# Exploring a minibinder against NusB

The target is the transcription antitermination protein NusB.

Target sequence: MGVRNRARKFLLQARYAAMMNGDPLDNNLETLGLSARFAPPERLWIAGIARAVTENIERIDGLIEGCLENWRLERLNPLSRLLIEQALAEVLYTGTDAPVAIDEAVELAREFEGDEAAGFVNAVLDRAIASAGRPS

Starting binder sequence: GIKRVRDVIEFDGEEVEVRVYLNLDPGPILVLAEVEVDIDDEEEEEELVRKLKKIARKVVRKYGVKPSDVSKAMFNISSPGSDPKMKRARLDED

In silico complex, binder last:
């Protein structure tokens, strides 16, 4: 597994823990070993995505809700929601090529949630990224 | 709200703290269990997962939840020697 894919999985793990335990995301990243497991460039990359999703969460969630029509974010599988949010932040604010970010998010969804969730994550990311590329 | 329970398990001859979180807010019922332990191989991982399932089931029953009603249980296994692992679990299965 490449270092960026390890980093994506690591960030997802920290974000799920933060959602459940209520501790700040940065504390969860350090508890899981951010400084011990990643060299400085990857630490900065992880922190950049974490900051991007946190600072832009309203826009990101709005893009997701727009793709769901009459479906509310709160009804999404929590891991799938976290994956979609993270992948969108990576694409929109850190410059990762969209097909790369989508493929990796889909693989993580398949690993933790199975094929149905992977397909859902794929469909939502395709639509949300296309929506974000249009002039408002 | 989220219920927080700390307990211990014995693993490899030592006591290991397990932190269990149970989200009972409206919507899907969610469980997270956190543990810090080194795992040497897949057989040890399977044993740890069994023990984590047992303690997670104890916790959800404490709050009146049947294990079969838990929508998602995740186990975060931290290790100083390797990347942390996140394992999905079903609490109604061994």
């Amino acid at each position: 597994m490449g270092v960026r894919n390890r980093a994506r999985k690591f960030l997802l793990q920290a974000r799920y823990a933060a959602m459940m335990n209520g501790d700040p995301l940065d504390n969860n990243l350090e508890t899981l070993g951010l400084s011990a497991r990643f060299a400085p460039p990857e630490r900065l990359w992880i922190a950049g995505i974490a900051r991007a999703v946190t600072e832009n969460i309203e826009r990101i969630d709005g893009l997701i809700e727009g793709c769901l029509e009459n479906w509310r974010l709160e009804r999404l599988n929590p891991l799938s929601r976290l994956l979609i949010e993270q992948a969108l932040a990576e694409v929109l604010y850190t410059g990762t090529d969209a097909p790369v970010a989508i493929d990796e998010a889909v693989e993580l969804a398949r690993e933790f949630e199975g094929d149905e969730a992977a397909g859902f994550v794929n469909a939502v990311l395709d639509r949300a990224i296309a929506s974000a590329g249009r002039p408002s | 709200g989220i219920k927080r329970v700390r307990d211990v398990i014995e693993f490899d001859g030592e006591e290991v703290e397990v932190r269990v979180y149970l989200n009972l807010d409206p919507g899907p019922i969610l469980v997270l269990a956190e543990v810090e332990v080194d795992i040497d191989d897949e057989e040890e991982e399977e044993e740890l997962v069994r023990k984590l399932k047992k303690i997670a089931r104890k916790v959800v029953r404490k709050y009146g939840v049947k294990p079969s009603d838990v929508s998602k249980a995740m186990f975060n296994i931290s290790s100083p020697g390797s990347d942390p692992k996140m394992k999905r679990a079903r609490l109604d299965e061994d």

All structures and effects on binding described here are computed rather than measured.

## 1. D83E+P84L+R88K

Would the D83E+P84L+R88K variant bind NusB better or worse than the starting design?

Neither; predicted binding is about the same. In the binder's loop, Glu83 loses the salt bridge to target Arg6, while Leu84 keeps proline's contacts with target Phe10, Gln13 and Leu32 but not Arg37. On strand 5, Lys88 gains a hydrogen bond to the backbone of target Phe112. Gains may offset losses, and the starting design remains the current lead.

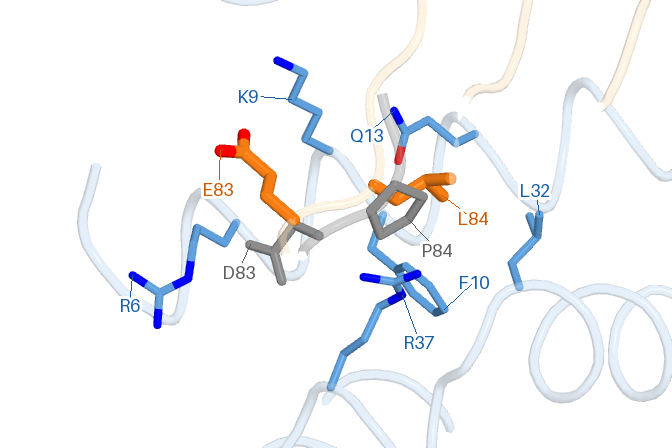
P84L and D83E near target Arg6, Phe10, Gln13 and Arg37, with old side chains gray, new ones orange and target residues blue. The close-ups each come from a single predicted structure, whose polar contacts are dashed; a bond that most other predictions lack is treated as absent in the text.

## 2. P80G

Is the P80G variant going to bind the target worse?

Yes, it is predicted to bind worse. Binder Pro80 only grazes target Arg37, yet the glycine variant has no reliable placement on NusB. Proline restricts the backbone and glycine frees it, so the loop may depend on that stiffness.

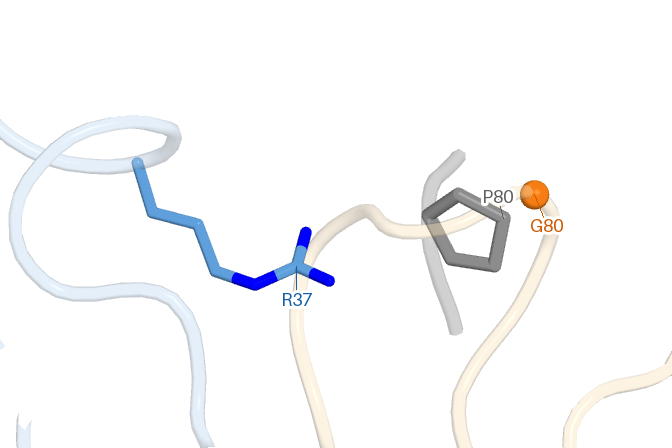
P80G beside target Arg37, with the variant overlaid on the earlier design's pose.

## 3. N23Q

Does the N23Q variant hold on to the target more tightly?

Seemingly not; its predicted grip loosens. Asn23, on binder strand 2, rests against target Met20. Glutamine keeps the amide but adds a carbon, which may fit poorly here, although the new contacts are too uncertain to confirm it.

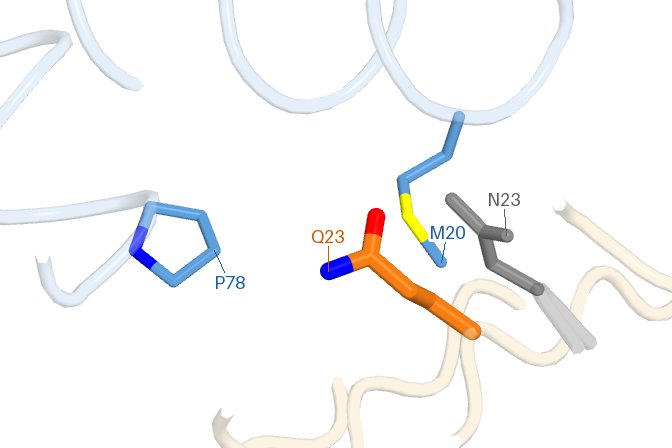
N23Q with target Met20 and Pro78.

## 4. I2V+E34D+M86V

Is the interaction likely to be reinforced by I2V+E34D+M86V?

No, it is predicted to be undermined. In the current lead, Ile2 touches target Met20, Glu34 hydrogen-bonds to target Asn21, and Met86 lies against target Leu12, Gln13 and Phe112. All three replacements are shorter and may fall short of these partners, but no clear binding arrangement emerges and their effects cannot be separated.

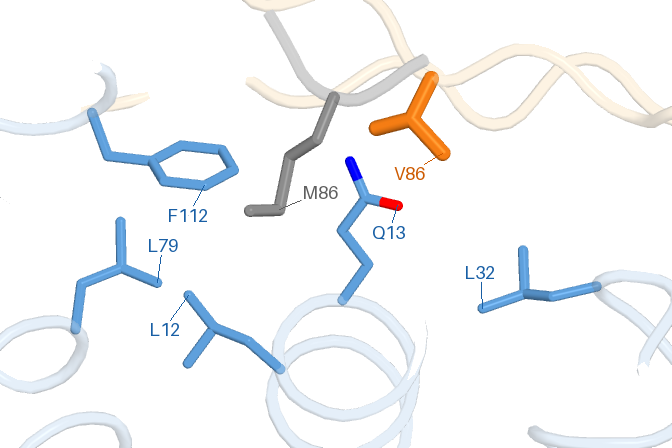
M86V among target Leu12, Gln13, Leu79 and Phe112.

## 5. Y21D

Does binding rise after Y21D?

No, predicted binding falls. Tyr21, on binder strand 2, covers target Met20 and Asn21. Where the variant sits is uncertain, but trading a broad aromatic ring for a small charged group probably removes useful packing around the methionine.

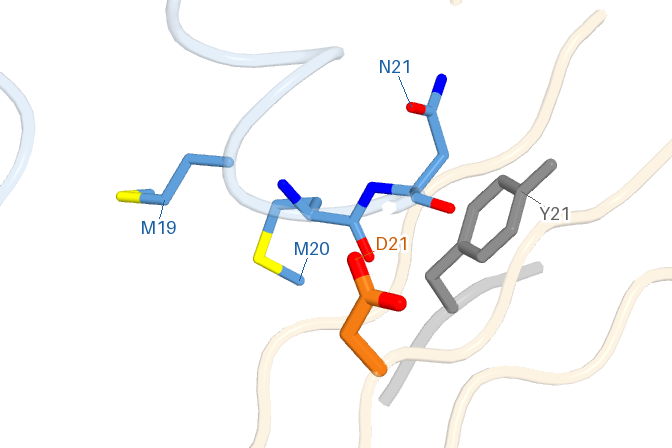
Y21D superimposed on the earlier design's pose, near target Met19, Met20 and Asn21.

## 6. E36N+S78A+S82F

Would the E36N+S78A+S82F variant bind better or worse than the current lead?

Worse, according to the prediction. Binder Glu36 and Ser78 only brush target Thr31 and Leu32, respectively, while binder Ser82 hydrogen-bonds through its backbone to target Arg37. The mutations might disturb the loop, but without a dependable complex the contacts do not explain the loss.

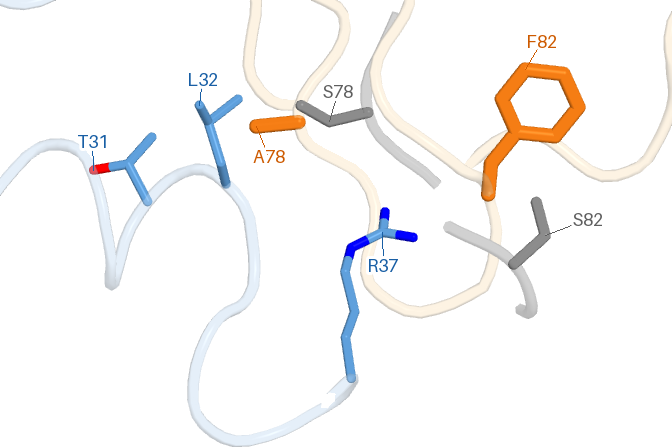
S82F and S78A with target Thr31, Leu32 and Arg37.

## 7. R4L+Y21L+L30E

Is the R4L+Y21L+L30E variant going to bind less well?

Yes, weaker binding is expected. Binder Arg4 hydrogen-bonds to the backbone of target Asn21, and binder Tyr21 and Leu30 both meet target Met20. A leucine side chain can supply neither arginine's hydrogen bond nor tyrosine's flat surface, and glutamate adds a charge. The new contacts are unresolved, and no single mutation can be blamed.

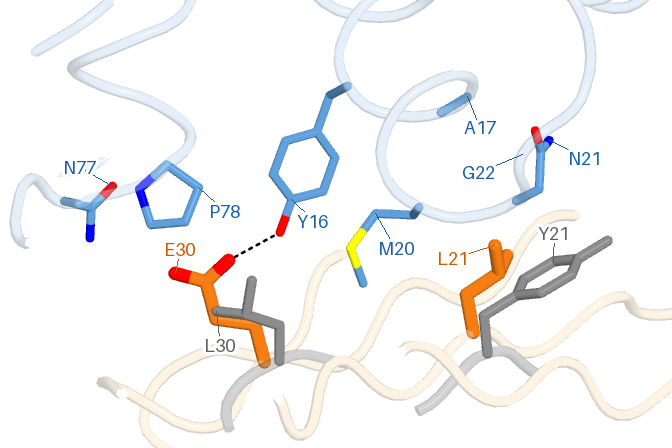
L30E and Y21L near target Tyr16, Met20, Asn21 and Pro78.

## 8. S82P+D83E+M86Y

Does the S82P+D83E+M86Y variant grip NusB more tightly?

Seemingly not; its modelled hold weakens and its placement becomes unclear. Proline could reshape the binder backbone that bonds to target Arg37, and tyrosine may be too bulky for methionine's place by target Phe112. Glu83 lacks the salt bridge to target Arg6 in variant 1 at no overall cost, so the other two mutations are likelier suspects.

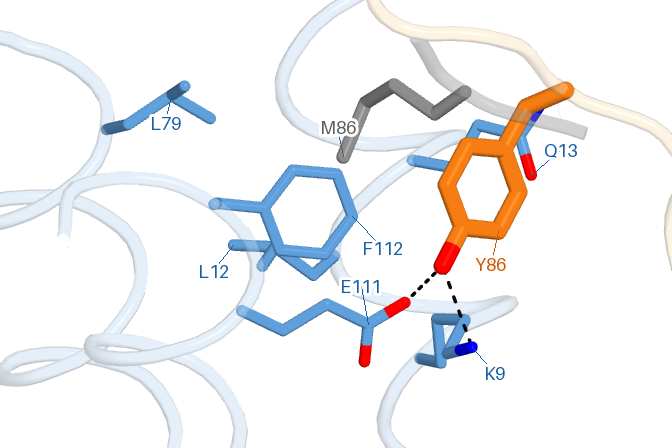
M86Y with target Leu12, Gln13, Leu79 and Phe112.

## 9. S79D

Is S79D likely to strengthen the interaction?

No, it is expected to weaken it. Ser79, in the binder's loop, hydrogen-bonds to target Arg37 through its backbone. An aspartate near arginine looks attractive, but no convincing complex forms. It may alter the loop shape that presents this backbone.

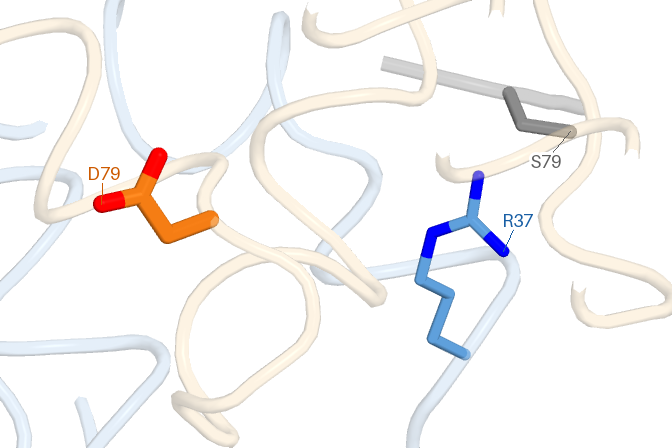
S79D beside target Arg37, laid over the earlier design's pose.

## 10. N76Q

Does binding increase with N76Q?

No, computed binding drops. Asn76, on binder strand 4, sits against target Gln13 and hydrogen-bonds to it. The longer glutamine may push its polar tip into an awkward position, though the variant's geometry is uncertain.

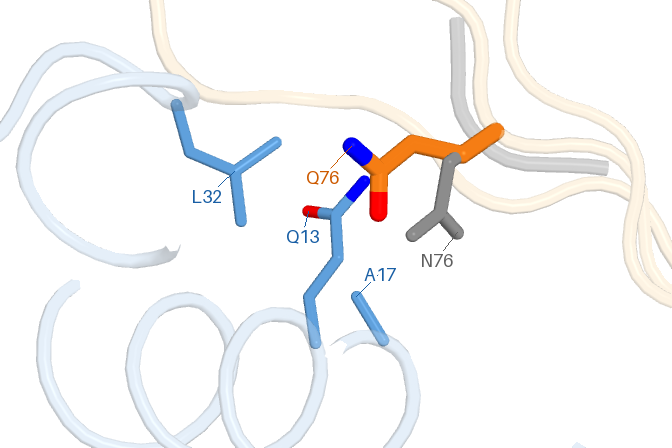
N76Q overlaid on the earlier design's pose, with target Gln13, Ala17 and Leu32.

## 11. A73S

Would the A73S variant bind better or worse than the current lead?

It is predicted to bind worse, with no well-defined position on NusB. Ala73, on binder strand 4, has no consistent target contact, so contacts do not explain this. The added hydroxyl might unsettle the binder's own fold.

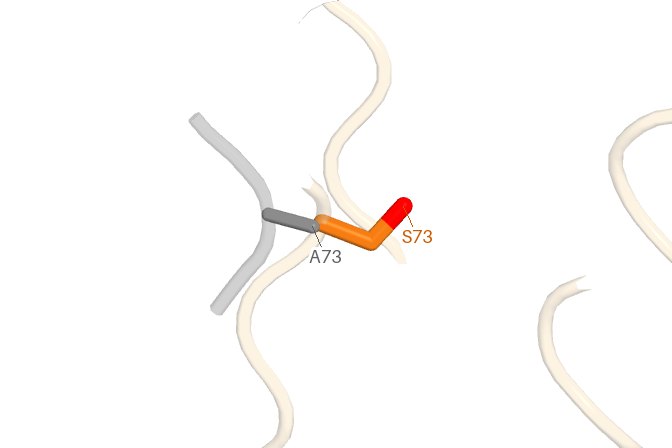
A73S placed on the earlier design's pose, with no target residue near enough to draw.

## 12. E36D

Is the E36D variant going to bind the target worse?

No, about equally in the prediction. Shortening Glu36 on binder strand 3 removes a glancing contact with target Thr31, which apparently contributes little. The mutation is not kept, and the starting design is still the current lead.

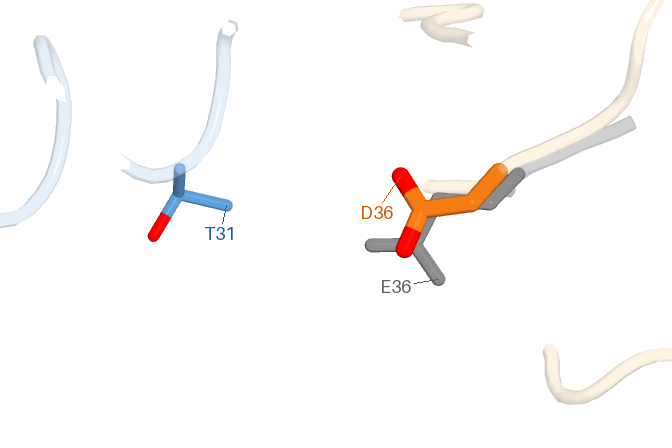
E36D with target Thr31.

## 13. I77F+S82D+R88Y

Does the I77F+S82D+R88Y variant hold the target more firmly?

Seemingly not; its computed grip slackens. Binder Ile77 lightly touches target Gln13, and binder Arg88 skims target Phe112 and Glu113. Both become aromatic, removing a positive charge near that glutamate, while the loop gains an acid by target Arg37. With no trustworthy structure for the complex, the cause stays open.

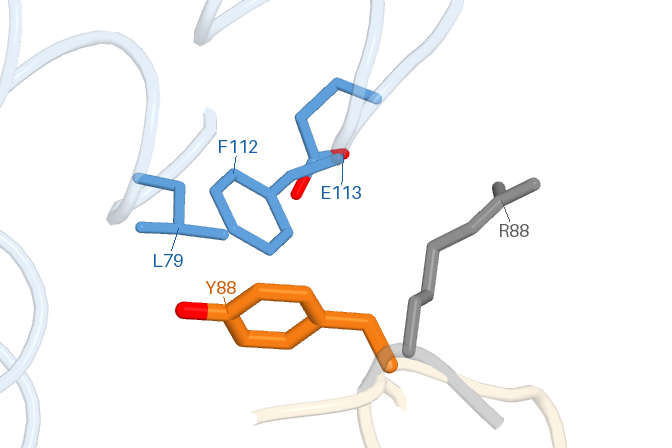
R88Y superimposed on the earlier design's pose, near target Leu79, Phe112 and Glu113.

## 14. L30E+D83W+P84V

Is the interaction likely to be reinforced by L30E+D83W+P84V?

No, it is predicted to stay much as it is. Binder Glu30 retains leucine's contacts with target Met20 and Pro78 and adds a hydrogen bond to Tyr16. Binder Trp83 exchanges a salt bridge for packing against target Arg6, Arg37 and Phe38. Binder Val84 loses target Phe10 but bonds to Gln13 through its backbone.

The current lead is unchanged. Since L30E is tolerated here, the loss in variant 7 may owe more to R4L or Y21L.

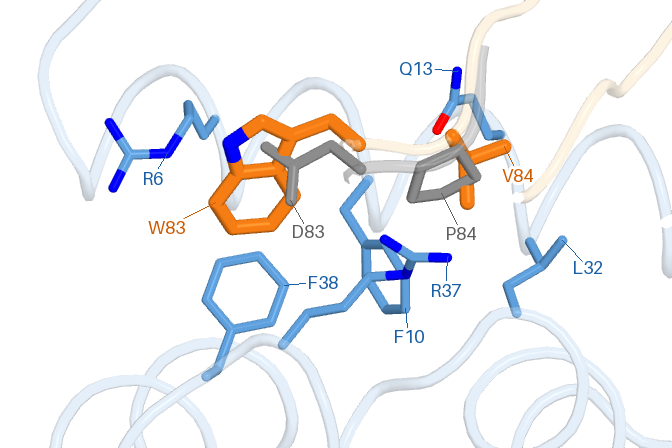
P84V and D83W among target Arg6, Phe10, Gln13, Arg37 and Phe38.

## 15. S82Q

Does binding rise after S82Q?

Yes, predicted binding rises. Binder Gln82 makes the same backbone hydrogen bond to target Arg37 as serine, so this contact does not account for the gain. Glutamine may suit the loop's bound shape better. This variant becomes the current lead.

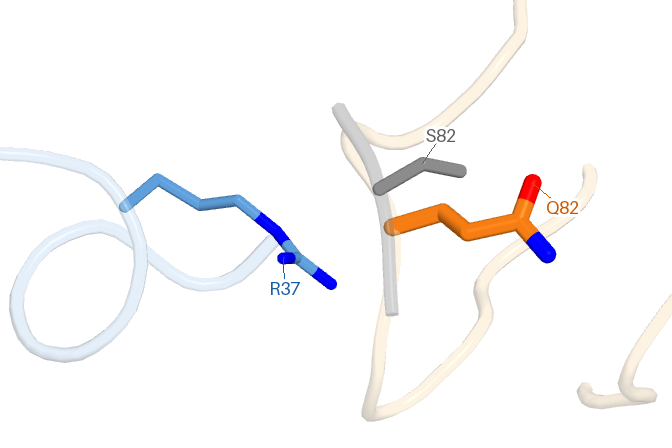
S82Q beside target Arg37.

## 16. L32N+E34D+D83E

Would adding L32N+E34D+D83E make the current lead bind better or worse?

Far worse, by prediction. Binder Leu32, on strand 3, nestles against target Tyr16, Ala17 and Met20, a largely nonpolar patch that probably suits asparagine poorly. Binder Glu34 now only grazes target Ala17 and Asn21, while binder Asp83 pairs with target Arg6. The variant has no credible bound arrangement; L32N is a plausible cause but is not tested alone.

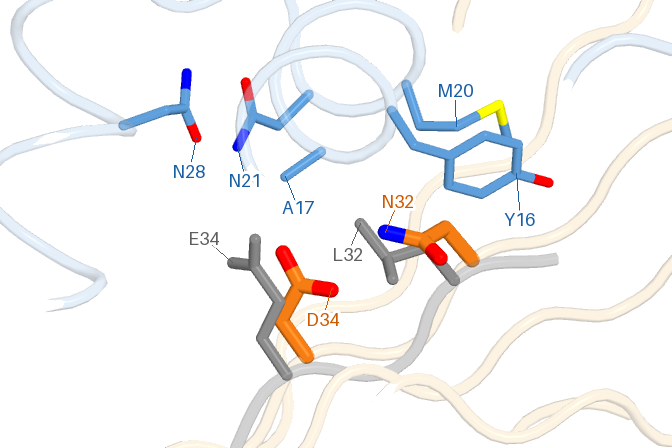
L32N and E34D with target Tyr16, Ala17, Met20 and Asn21.

## 17. L32V+Q82E+M86H

Is the L32V+Q82E+M86H variant going to bind less well?

Yes, its predicted binding is far worse, and its contacts cannot be assigned. Valine may be too short to replace binder Leu32 against target Tyr16, Ala17 and Met20. The variant also gives up the helpful Gln82 and puts a polar ring where Met86 meets target Gln13 and Phe112. Any of these could contribute, and none is kept.

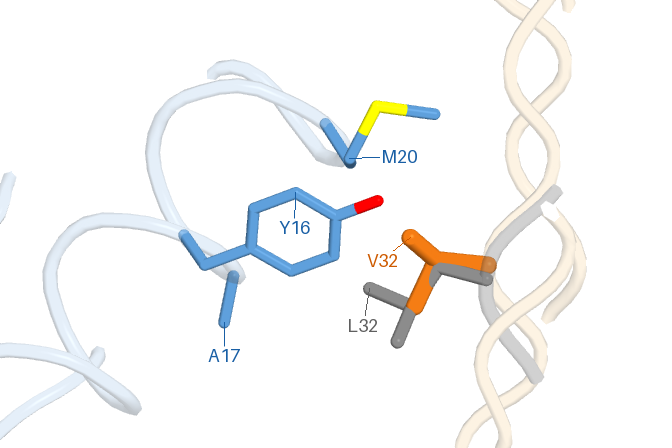
L32V near target Tyr16, Ala17 and Met20.

## 18. R4K+K72Q+N76I

Does the R4K+K72Q+N76I variant hold on to NusB more tightly?

Seemingly yes; its predicted grip is far stronger. On binder strand 4, Lys72's salt bridge to target Glu113 gives way to Gln72 hydrogen bonds with target Tyr16, Asn77 and Glu113, plus packing against Tyr16. An amide can both donate and accept hydrogen bonds, which may suit this mixed group.

Binder Lys4 preserves the bond to the backbone of target Asn21. Ile76, like Asn76 in the current lead, only brushes target Gln13 and Ala17, and it also grazes target Leu32. Binder Met86 gains contact with target Leu79. Gln72 shows the clearest change, but the gain belongs to the three mutations together, and all are kept.

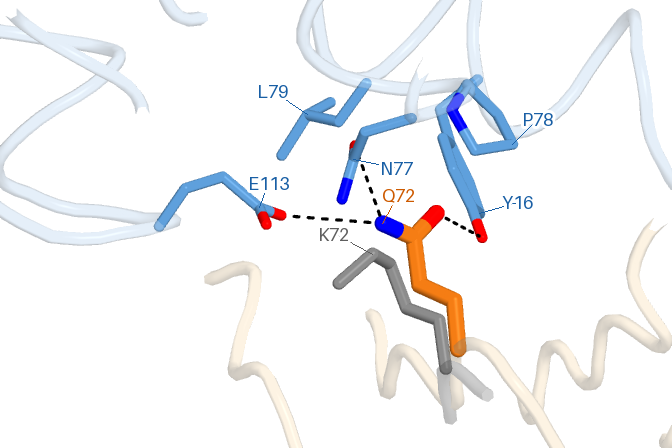
K72Q with target Tyr16, Asn77, Pro78, Leu79 and Glu113.

## The resulting design

The best design overall is R4K+K72Q+N76I+S82Q, predicted to bind far better than the start, with a confidently modelled interface.

Final sequence: GIKKVRDVIEFDGEEVEVRVYLNLDPGPILVLAEVEVDIDDEEEEEELVRKLKKIARKVVRKYGVKPSDVSQAMFIISSPGQDPKMKRARLDED

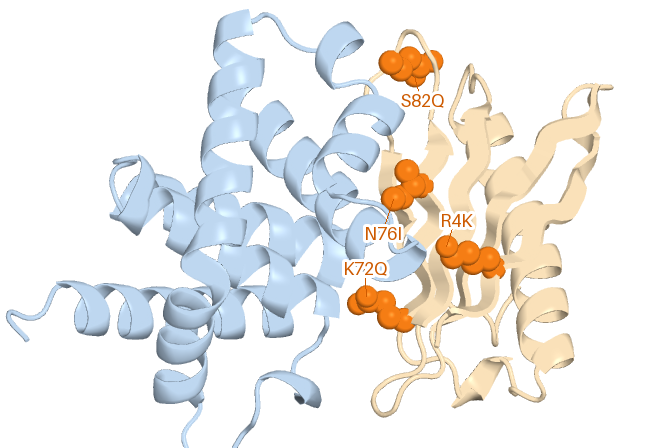
The final complex, with NusB pale blue, the binder pale orange and side chains that differ from the start as orange spheres.

## What does NusB want from a binder?

The predictions favor a sheet that covers target Tyr16, Ala17 and Met20. Binder Ile2, Tyr21, Asn23, Leu30 and Leu32 surround Met20, while binder Met74 and Met86 meet target Tyr16 and Leu79. The preferred choices appear to be a large ring at 21, a short amide at 23, and nonpolar side chains with enough reach at 32 and 86.

Around this patch, they favor a hydrogen-bond donor at binder position 4 for target Asn21, and glutamine at 72, tested only alongside Lys4 and Ile76. The binder's loop holds target Arg37 through its backbone and fares best with Ser79, Pro80 and Gln82. Binder positions 30, 36, 83, 84 and 88 accept some variation.

The predictions argue against aspartate at 21 or 79, glutamine at 23 or 76, serine at 73 and glycine at 80. Shorter or more polar residues at 32 and 86 also look unfavorable, though that evidence comes only from combined mutations.